Designing a minibinder against a tautomerase

This site on the target, a tautomerase, poses two chemical problems at once. An exposed strand edge offers backbone hydrogen bonds that demand precise alignment, while the helix beside it presents greasy side chains bordered by charged ones. A binder has to pair with the strand and cover the hydrophobic patch without stranding those charges away from water.

Target sequence: MPLVNVDLWEGRKVDEKKKLVAGITNLFVEITGCPKEAVTVIIRDVPKHNWGIGGELSSEKFKDE

Starting minibinder, 87 residues: DLNTVVSRLPVRIDAPDGISYHFLAELTRSGEARLASGFRVVDGVKEPLTEEDYEEILRIVKSPSMYDILEALPGGNPQNRIHFNLN

The predicted pose of the binder on its target:
Amino acid sequence: MPLVNVDLWEGRKVDEKKKLVAGITNLFVEITGCPKEAVTVIIRDVPKHNWGIGGELSSEKFKDE
Amino acid sequence: DLNTVVSRLPVRIDAPDGISYHFLAELTRSGEARLASGFRVVDGVKEPLTEEDYEEILRIVKSPSMYDILEALPGGNPQNRIHFNLN
Repeated sequence: MPLVNVDLWEGRKVDEKKKLVAGITNLFVEITGCPKEAVTVIIRDVPKHNWGIGGELSSEKFKDE
Repeated sequence: DLNTVVSRLPVRIDAPDGISYHFLAELTRSGEARLASGFRVVDGVKEPLTEEDYEEILRIVKSPSMYDILEALPGGNPQNRIHFNLN
């Protein structure tokens, strides 16, 4: 089953996610030739306090964007 | 500066032959999408991209679809990830 997983820091707006899903789906179709309708894209919004880098939470390392 | 990177996207593609391709796509302020780095993994071993791999990945990175993806992620989290599973 054609599947694309996306991990993002939380905060992207729905309109931005629509563009992302469309672009990813089109790219998958271009790579594989599969029908567009077969592609599933799952976006996980991950809060910065759930996202560790180098042993530190992103909420601590990247305070107040 | 037109060479400033405004979007970074690590991409993983798991191919049907059991090879995983990992690459970093970047978008500059000038609007250039480029392949910054890449490697393949074969039986758990990291290898350089072959010339054929490089050419195909570069085509993907330069595609209008990749541009749309990169443009949707400005200022990017250095750890944003997309994992394409073609299996």

All structures here are computer models of the complex, and all outcomes are predictions drawn from them, not measurements.

At the start, binder residues Arg81, His83 and Asn85, in the fifth strand, pair with the backbone of target Asp7, Asn5 and Leu3, while the binder's second helix lies against the target helix. Each design makes substitutions in the best binder so far, the incumbent.

Problem: The binder's loop residue Gln79 rests on target Trp51 and Ile53, and its Asn85 pairs with target Leu3. Gain, loss or no change from p.Gln79Val/p.Asn85Phe?

Solution: A predicted loss, so the starting design stays. Both positions keep their contacts, and Phe85 adds packing on target Leu3. Binder Arg81 now sits near target Arg44, and repulsion between them may contribute, but neither substitution can be blamed alone.

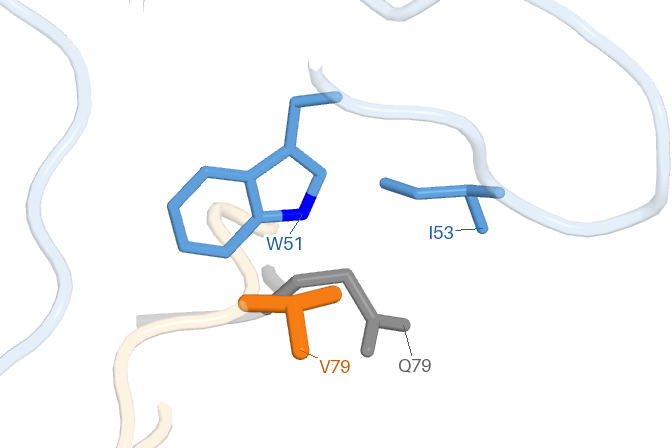
Close-up of p.Gln79Val, with the old side chain in gray, the new one in orange, and target Trp51 and Ile53 in blue. Dashes in these pictures mark polar contacts in a single prediction; only those that persist from model to model count as bonds in the text.

Problem: Binder Pro10, in the first strand, has no stable target contact, while the loop backbone at Pro74 hydrogen-bonds to target Arg12. What is the expected effect of p.Pro10His/p.Pro74Ala?

Solution: It is expected to enhance binding, and this becomes the incumbent. His10 stays off the interface. Ala74 keeps the bond to target Arg12, now joined by the backbones of binder Ala72 and Leu73. Removing a proline may let the helix end settle around the arginine, though the substitutions are not separated.

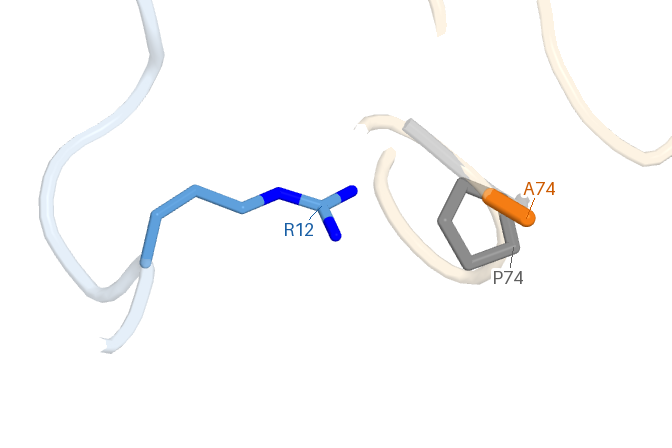
Close-up of p.Pro74Ala beside target Arg12.

Problem: In the binder's strands, Ile13 grazes target Ile31, and Ile82 sits against target Val6 and Ile24. Does p.Ile13Tyr/p.Ile82Met make a weaker binder?

Solution: Yes, it is predicted to be weaker and is dropped. Tyr13 finds no lasting contact, and Met82 trades target Val6 for Val4. Binder Phe84 loses target Ile24 and binder Leu86 loses target Thr32, suggesting disturbed packing along the strand.

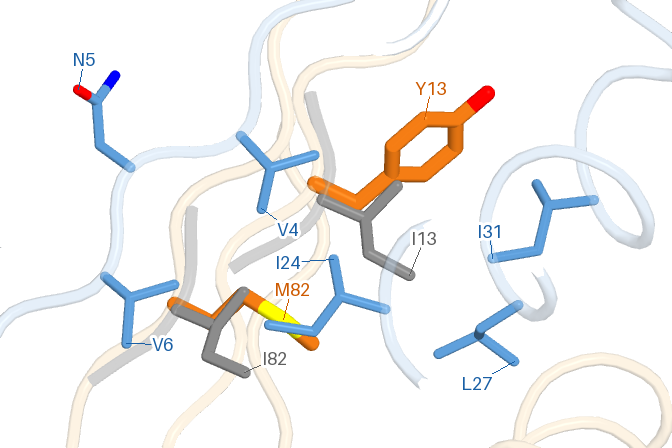
Close-up of p.Ile13Tyr/p.Ile82Met with target Val4, Val6, Ile24 and Ile31.

Problem: Ser65, in the binder's second helix, touches target Asn26 and Leu27 and hydrogen-bonds to target Glu30. Is the binder worse than the incumbent after p.Ser65Asn?

Solution: No, it is predicted to bind better, and Asn65 is carried forward. It keeps the same partners, while binder Ser63 gains a hydrogen bond to target Glu30. A fuller polar network around that carboxylate may help in this setting.

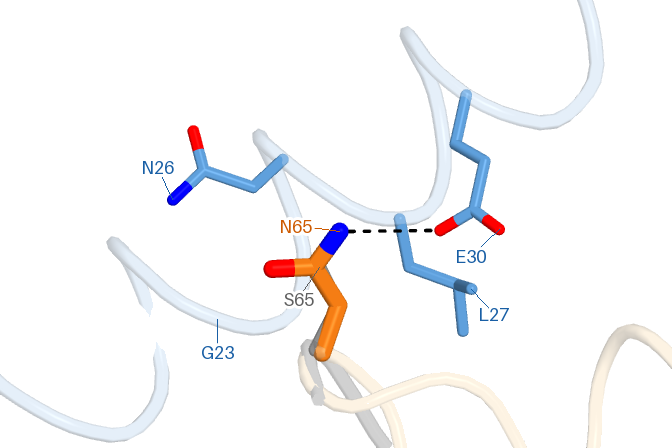
Close-up of p.Ser65Asn with target Asn26, Leu27 and Glu30.

Problem: On the same binder helix, Ile69 covers target Leu20, Gly23, Ile24 and Leu27, while Leu73 meets target Leu20. Does p.Ile69Ala/p.Leu73Gly bind better or worse than the incumbent?

Solution: Worse; predicted binding drops, and the incumbent stands. Ala69 only skims the target helix, and Gly73 keeps just its backbone bond to target Arg12. Lost hydrophobic burial is the likely cost, and glycine may also loosen the helix.

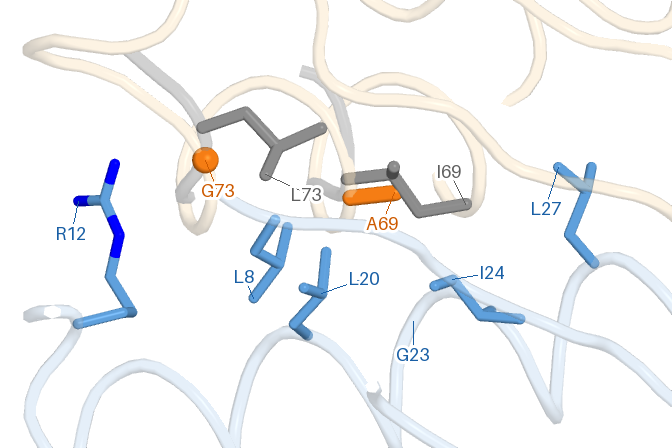
Close-up of p.Ile69Ala/p.Leu73Gly with target Arg12, Leu20, Gly23, Ile24 and Leu27.

Problem: Binder Arg81 pairs with and leans on target Asp7, and binder Phe84 nestles among target Val4, Ile24, Leu27 and Phe28. Gain, loss or no change from p.Arg81His/p.Phe84Val?

Solution: Essentially no computed change, so neither is kept. His81 preserves the backbone pairing, while Val84 reaches only target Val4 and Phe28. New contacts elsewhere, including binder Ile13 against target Phe28, may compensate.

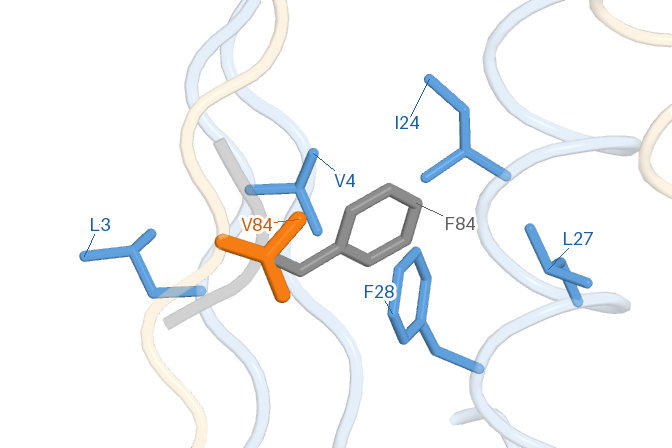
Close-up of p.Phe84Val with target Val4, Ile24, Leu27 and Phe28.

Problem: The binder's loop residue Asn77 lies against target Trp9 and hydrogen-bonds to it. What effect should we expect from p.Asn77Asp?

Solution: It is expected to have no real effect, and Asn77 stays. Aspartate still rests on target Trp9 and bonds to its backbone, so the similar shape seems to serve equally well despite the charge.

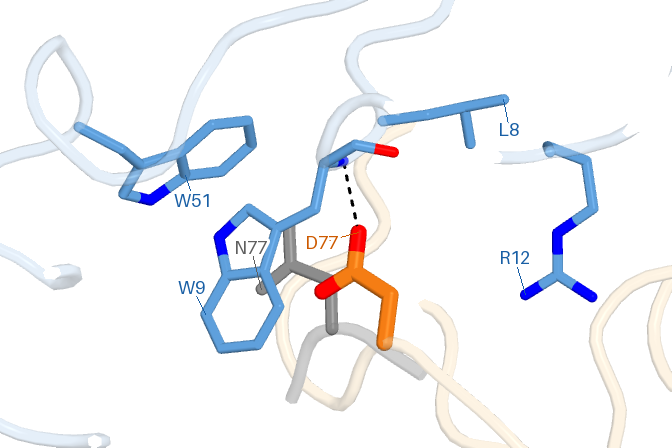
Close-up of p.Asn77Asp with target Trp9, Arg12 and Trp51.

Problem: Binder Leu73 touches target Leu20 with its side chain and target Arg12 with its backbone. Does p.Leu73Val weaken binding?

Solution: Yes, the modelled binding is far weaker, and leucine is retained. Valine keeps the backbone bond but misses target Leu20. Farther away, binder Ile60 loses target Leu27 and Ile31, and binder Ser63 loses target Glu30. A shorter, beta-branched residue suits helices poorly and may unsettle how this one docks.

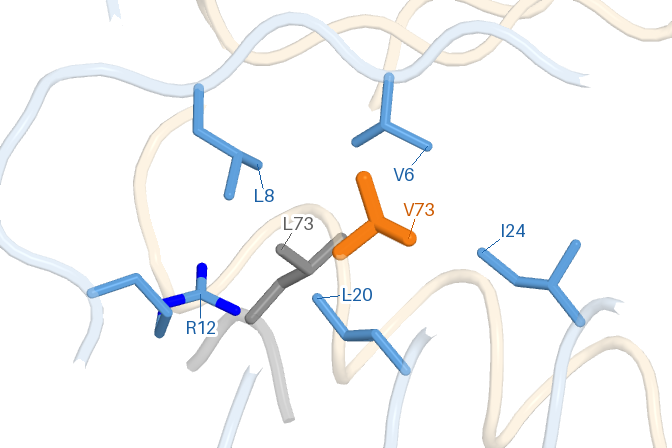
Close-up of p.Leu73Val with target Leu8, Arg12 and Leu20.

Problem: Leu9, in the binder's first strand, makes no persistent target contact, while its Ile82 meets target Val6 and Ile24. Is p.Leu9Ala/p.Ile82Val worse than the incumbent?

Solution: No, it is predicted to bind better and takes over. Val82 keeps both partners, and Ala9 still has none. Binder Ala72 gains target Lys19, and binder Gln79 hydrogen-bonds to target Trp51. Smaller side chains may allow closer seating, though either substitution could be responsible.

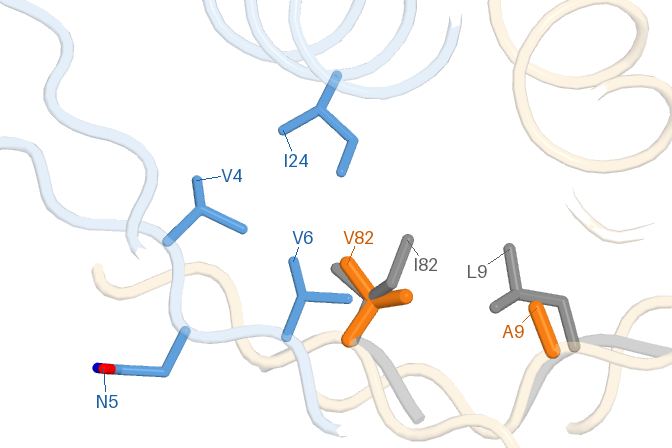
Close-up of p.Leu9Ala/p.Ile82Val with target Val4, Val6 and Ile24.

Problem: Binder Asn65 contacts target Asn26, Leu27 and Glu30, and binder Asn77 now touches target Trp9 and Trp51. Is p.Asn65Ser/p.Asn77Asp better or worse?

Solution: Neither; predicted binding is about the same, and the incumbent holds. Asp77 forms a salt bridge with target Arg12, but hydrogen bonds from binder Ser63 and Gln79 disappear, perhaps cancelling any benefit.

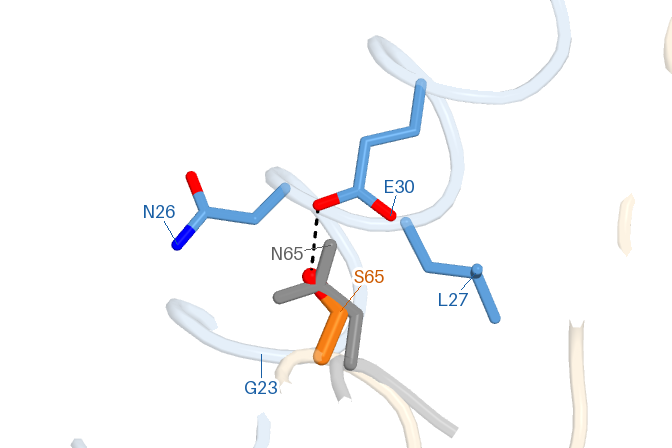
Close-up of p.Asn65Ser with target Asn26, Leu27 and Glu30.

Problem: Ile60, in the binder's first helix, covers target Leu27 and Ile31, and binder Val82 fits against target Val6 and Ile24. Gain, loss or no change from p.Ile60Phe/p.Val82Trp?

Solution: A large predicted loss, and both are discarded. Phe60 loses target Leu27. Trp82 keeps its partners, but binder Ala72 lets go of target Arg12 and Leu20. The added aromatic bulk plausibly props the surfaces apart.

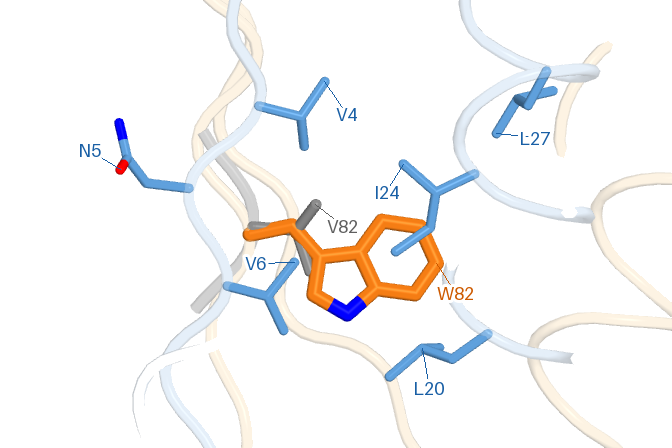
Close-up of p.Val82Trp with target Val6, Leu20 and Ile24.

Problem: In the binder's loops, Gly75 brushes target Arg12, and Leu86 lies on target Phe28 and Thr32. What is p.Gly75Ser/p.Leu86Val expected to do?

Solution: It is expected to diminish binding greatly and is dropped. The binder shifts on the target, Val86 meets target Val4 and Phe28, and binder Ala72 and Ala74 lose their bonds to target Arg12. Ser75 still makes only glancing contact. Losing either glycine's backbone freedom or leucine's reach could explain the shift.

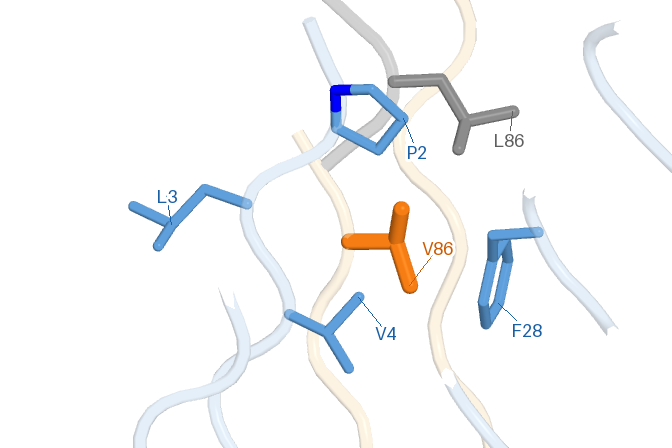
Close-up of p.Leu86Val with target Val4 and Phe28, the old binder laid onto the new pose.

Problem: Binder Asn65 hydrogen-bonds to target Glu30, as the backbone of binder Ala74 does to target Arg12. Does restoring the originals with p.Asn65Ser/p.Ala74Pro make a weaker binder?

Solution: Not weaker, just equivalent in the prediction, so the incumbent remains. Binder residues 63, 73 and 74 lose hydrogen bonds, but Pro74 now rests on target Leu8 and Arg12. That packing may compensate, and Ala74 appears dispensable here.

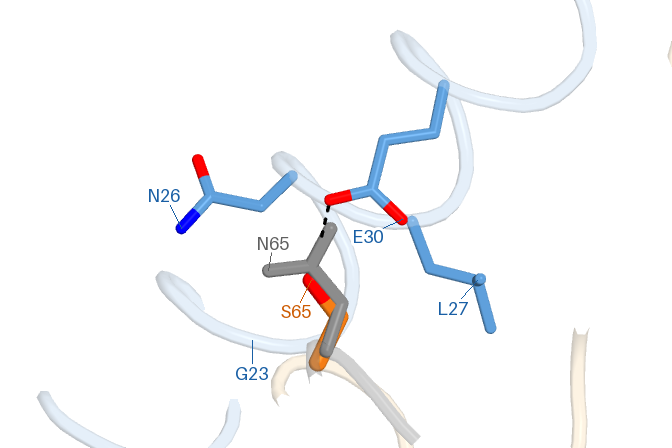
Close-up of p.Asn65Ser with target Gly23, Asn26, Leu27 and Glu30.

Problem: Besides bonding to target Glu30, binder Asn65 touches target Asn26 and Leu27. Is the binder worse after p.Asn65Ser alone?

Solution: No, it is predicted to bind about the same, and Asn65 stays. Serine keeps those partners, though binder Ser63 loses its bond to target Glu30. Asparagine's earlier advantage seems to depend on the surrounding sequence, in a way the contacts do not explain.

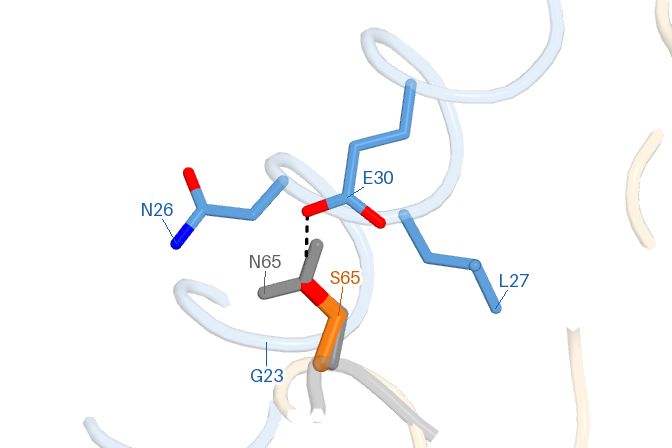
Close-up of p.Asn65Ser beside target Asn26, Leu27 and Glu30.

Problem: Binder Asn77 touches target Trp9 and Trp51, and binder Arg81 lies along target Asp7. Does p.Asn77Asp/p.Arg81Gln bind better or worse?

Solution: Neither; computed binding is about level, and the pair is not adopted. Asp77 again bridges to target Arg12, while binder Gln79 loses its bond to target Trp51. Gln81 gives up packing but keeps the backbone pairing, probably this position's main job.

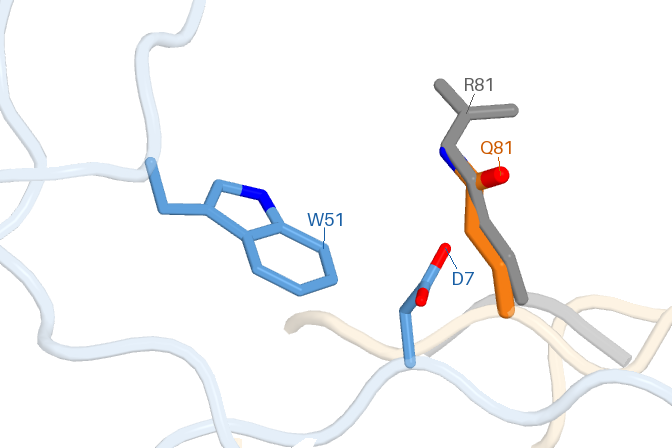
Close-up of p.Arg81Gln with target Asp7 and Trp51.

Problem: Binder Phe84 spans target Val4, Ile24, Leu27 and Phe28. Gain, loss or no change from p.Phe84Met?

Solution: No appreciable change is predicted, so phenylalanine stays. Methionine reaches all of these except Ile24, although binder Val82 loses its packing. A flexible hydrophobic chain can apparently stand in for the ring.

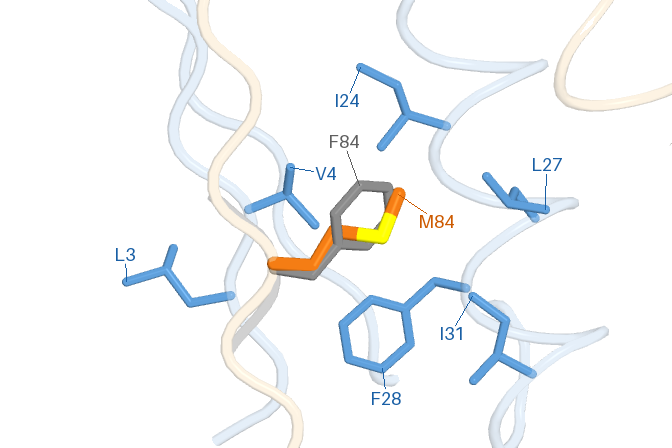
Close-up of p.Phe84Met with target Val4, Ile24, Leu27 and Phe28.

Problem: The binder's loop residue Pro78 rests on target Trp9 and Phe62, and its terminal Asn87 hardly reaches target Met1. What is the expected effect of p.Pro78Tyr/p.Asn87Arg?

Solution: Little or none is expected, and the incumbent stands. Tyr78 has no settled contact, and Arg87 remains peripheral. Binder Gln79 picks up target Trp9, which may offset the loss of proline's contacts.

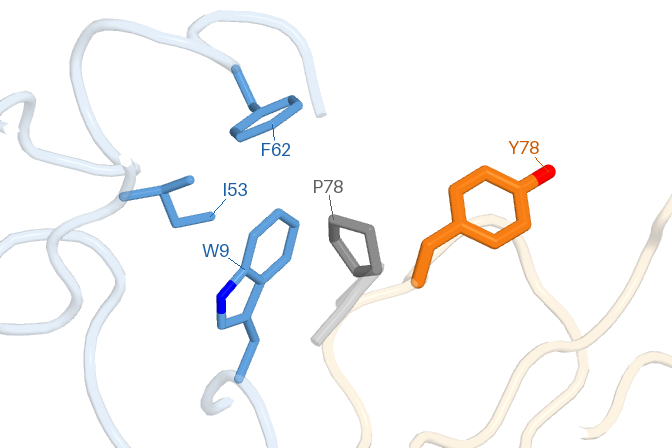
Close-up of p.Pro78Tyr with target Trp9, Ile53 and Phe62.

Problem: Binder Pro78 touches target Trp9 and Phe62, while binder Leu86 covers target Phe28 and Thr32. Does p.Pro78Tyr/p.Leu86Trp make a weaker binder?

Solution: Yes, it is predicted to be weaker and is set aside. Tyr78 again lacks a stable partner, Trp86 keeps only target Thr32, and binder Val82 loses target Ile24. Since Tyr78 is tolerated in the previous design, a poor fit of tryptophan is the likelier cause.

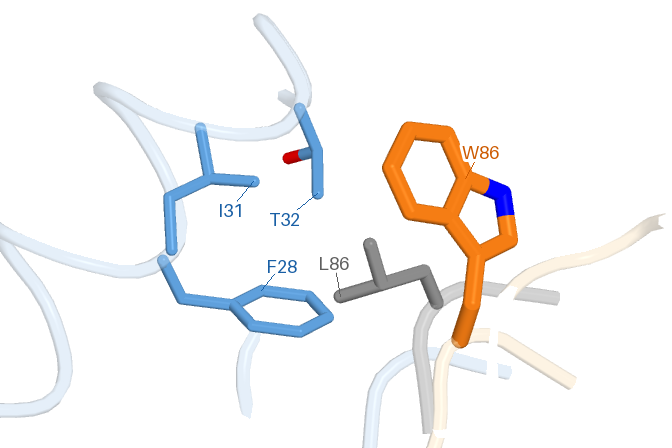
Close-up of p.Leu86Trp with target Phe28, Ile31 and Thr32.

The best design overall is p.Leu9Ala/p.Pro10His/p.Ser65Asn/p.Pro74Ala/p.Ile82Val. It is predicted to bind far better than the start, with a confidently modelled interface.

Final sequence: DLNTVVSRAHVRIDAPDGISYHFLAELTRSGEARLASGFRVVDGVKEPLTEEDYEEILRIVKSPNMYDILEALAGGNPQNRVHFNLN

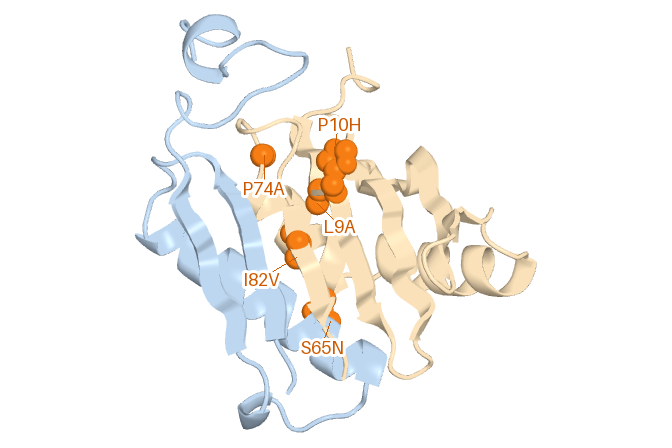
The final complex, with the target in pale blue, the binder in pale orange, and side chains that differ from the start as orange spheres.

The predictions favor a binder that pairs its backbone at positions 81, 83 and 85 with the target strand and covers the adjacent hydrophobic surface with well-sized aliphatic side chains: Ile60, Ile69, Leu73, Val82 and Leu86. The evidence is clearest for Leu73, since the others change only in pairs. Binder position 84 is more forgiving, accepting methionine and, in a paired design, valine.

At the rim, the favored design offers target Arg12 the backbone of binder residues 72 to 74, and surrounds target Glu30 with a salt bridge from binder Arg59 and hydrogen bonds from Ser63 and Asn65. Serine also serves at 65 in the final sequence, and an added salt bridge from position 77 brings no predicted gain.

The models disfavor designs that shorten the binder's helical anchors at 69 and 73, add bulk at 60, 82 or 86, combine Ser75 with Val86, or make 79 and 85 hydrophobic together. They reward side chains that reach the target while leaving strand and helix seated side by side.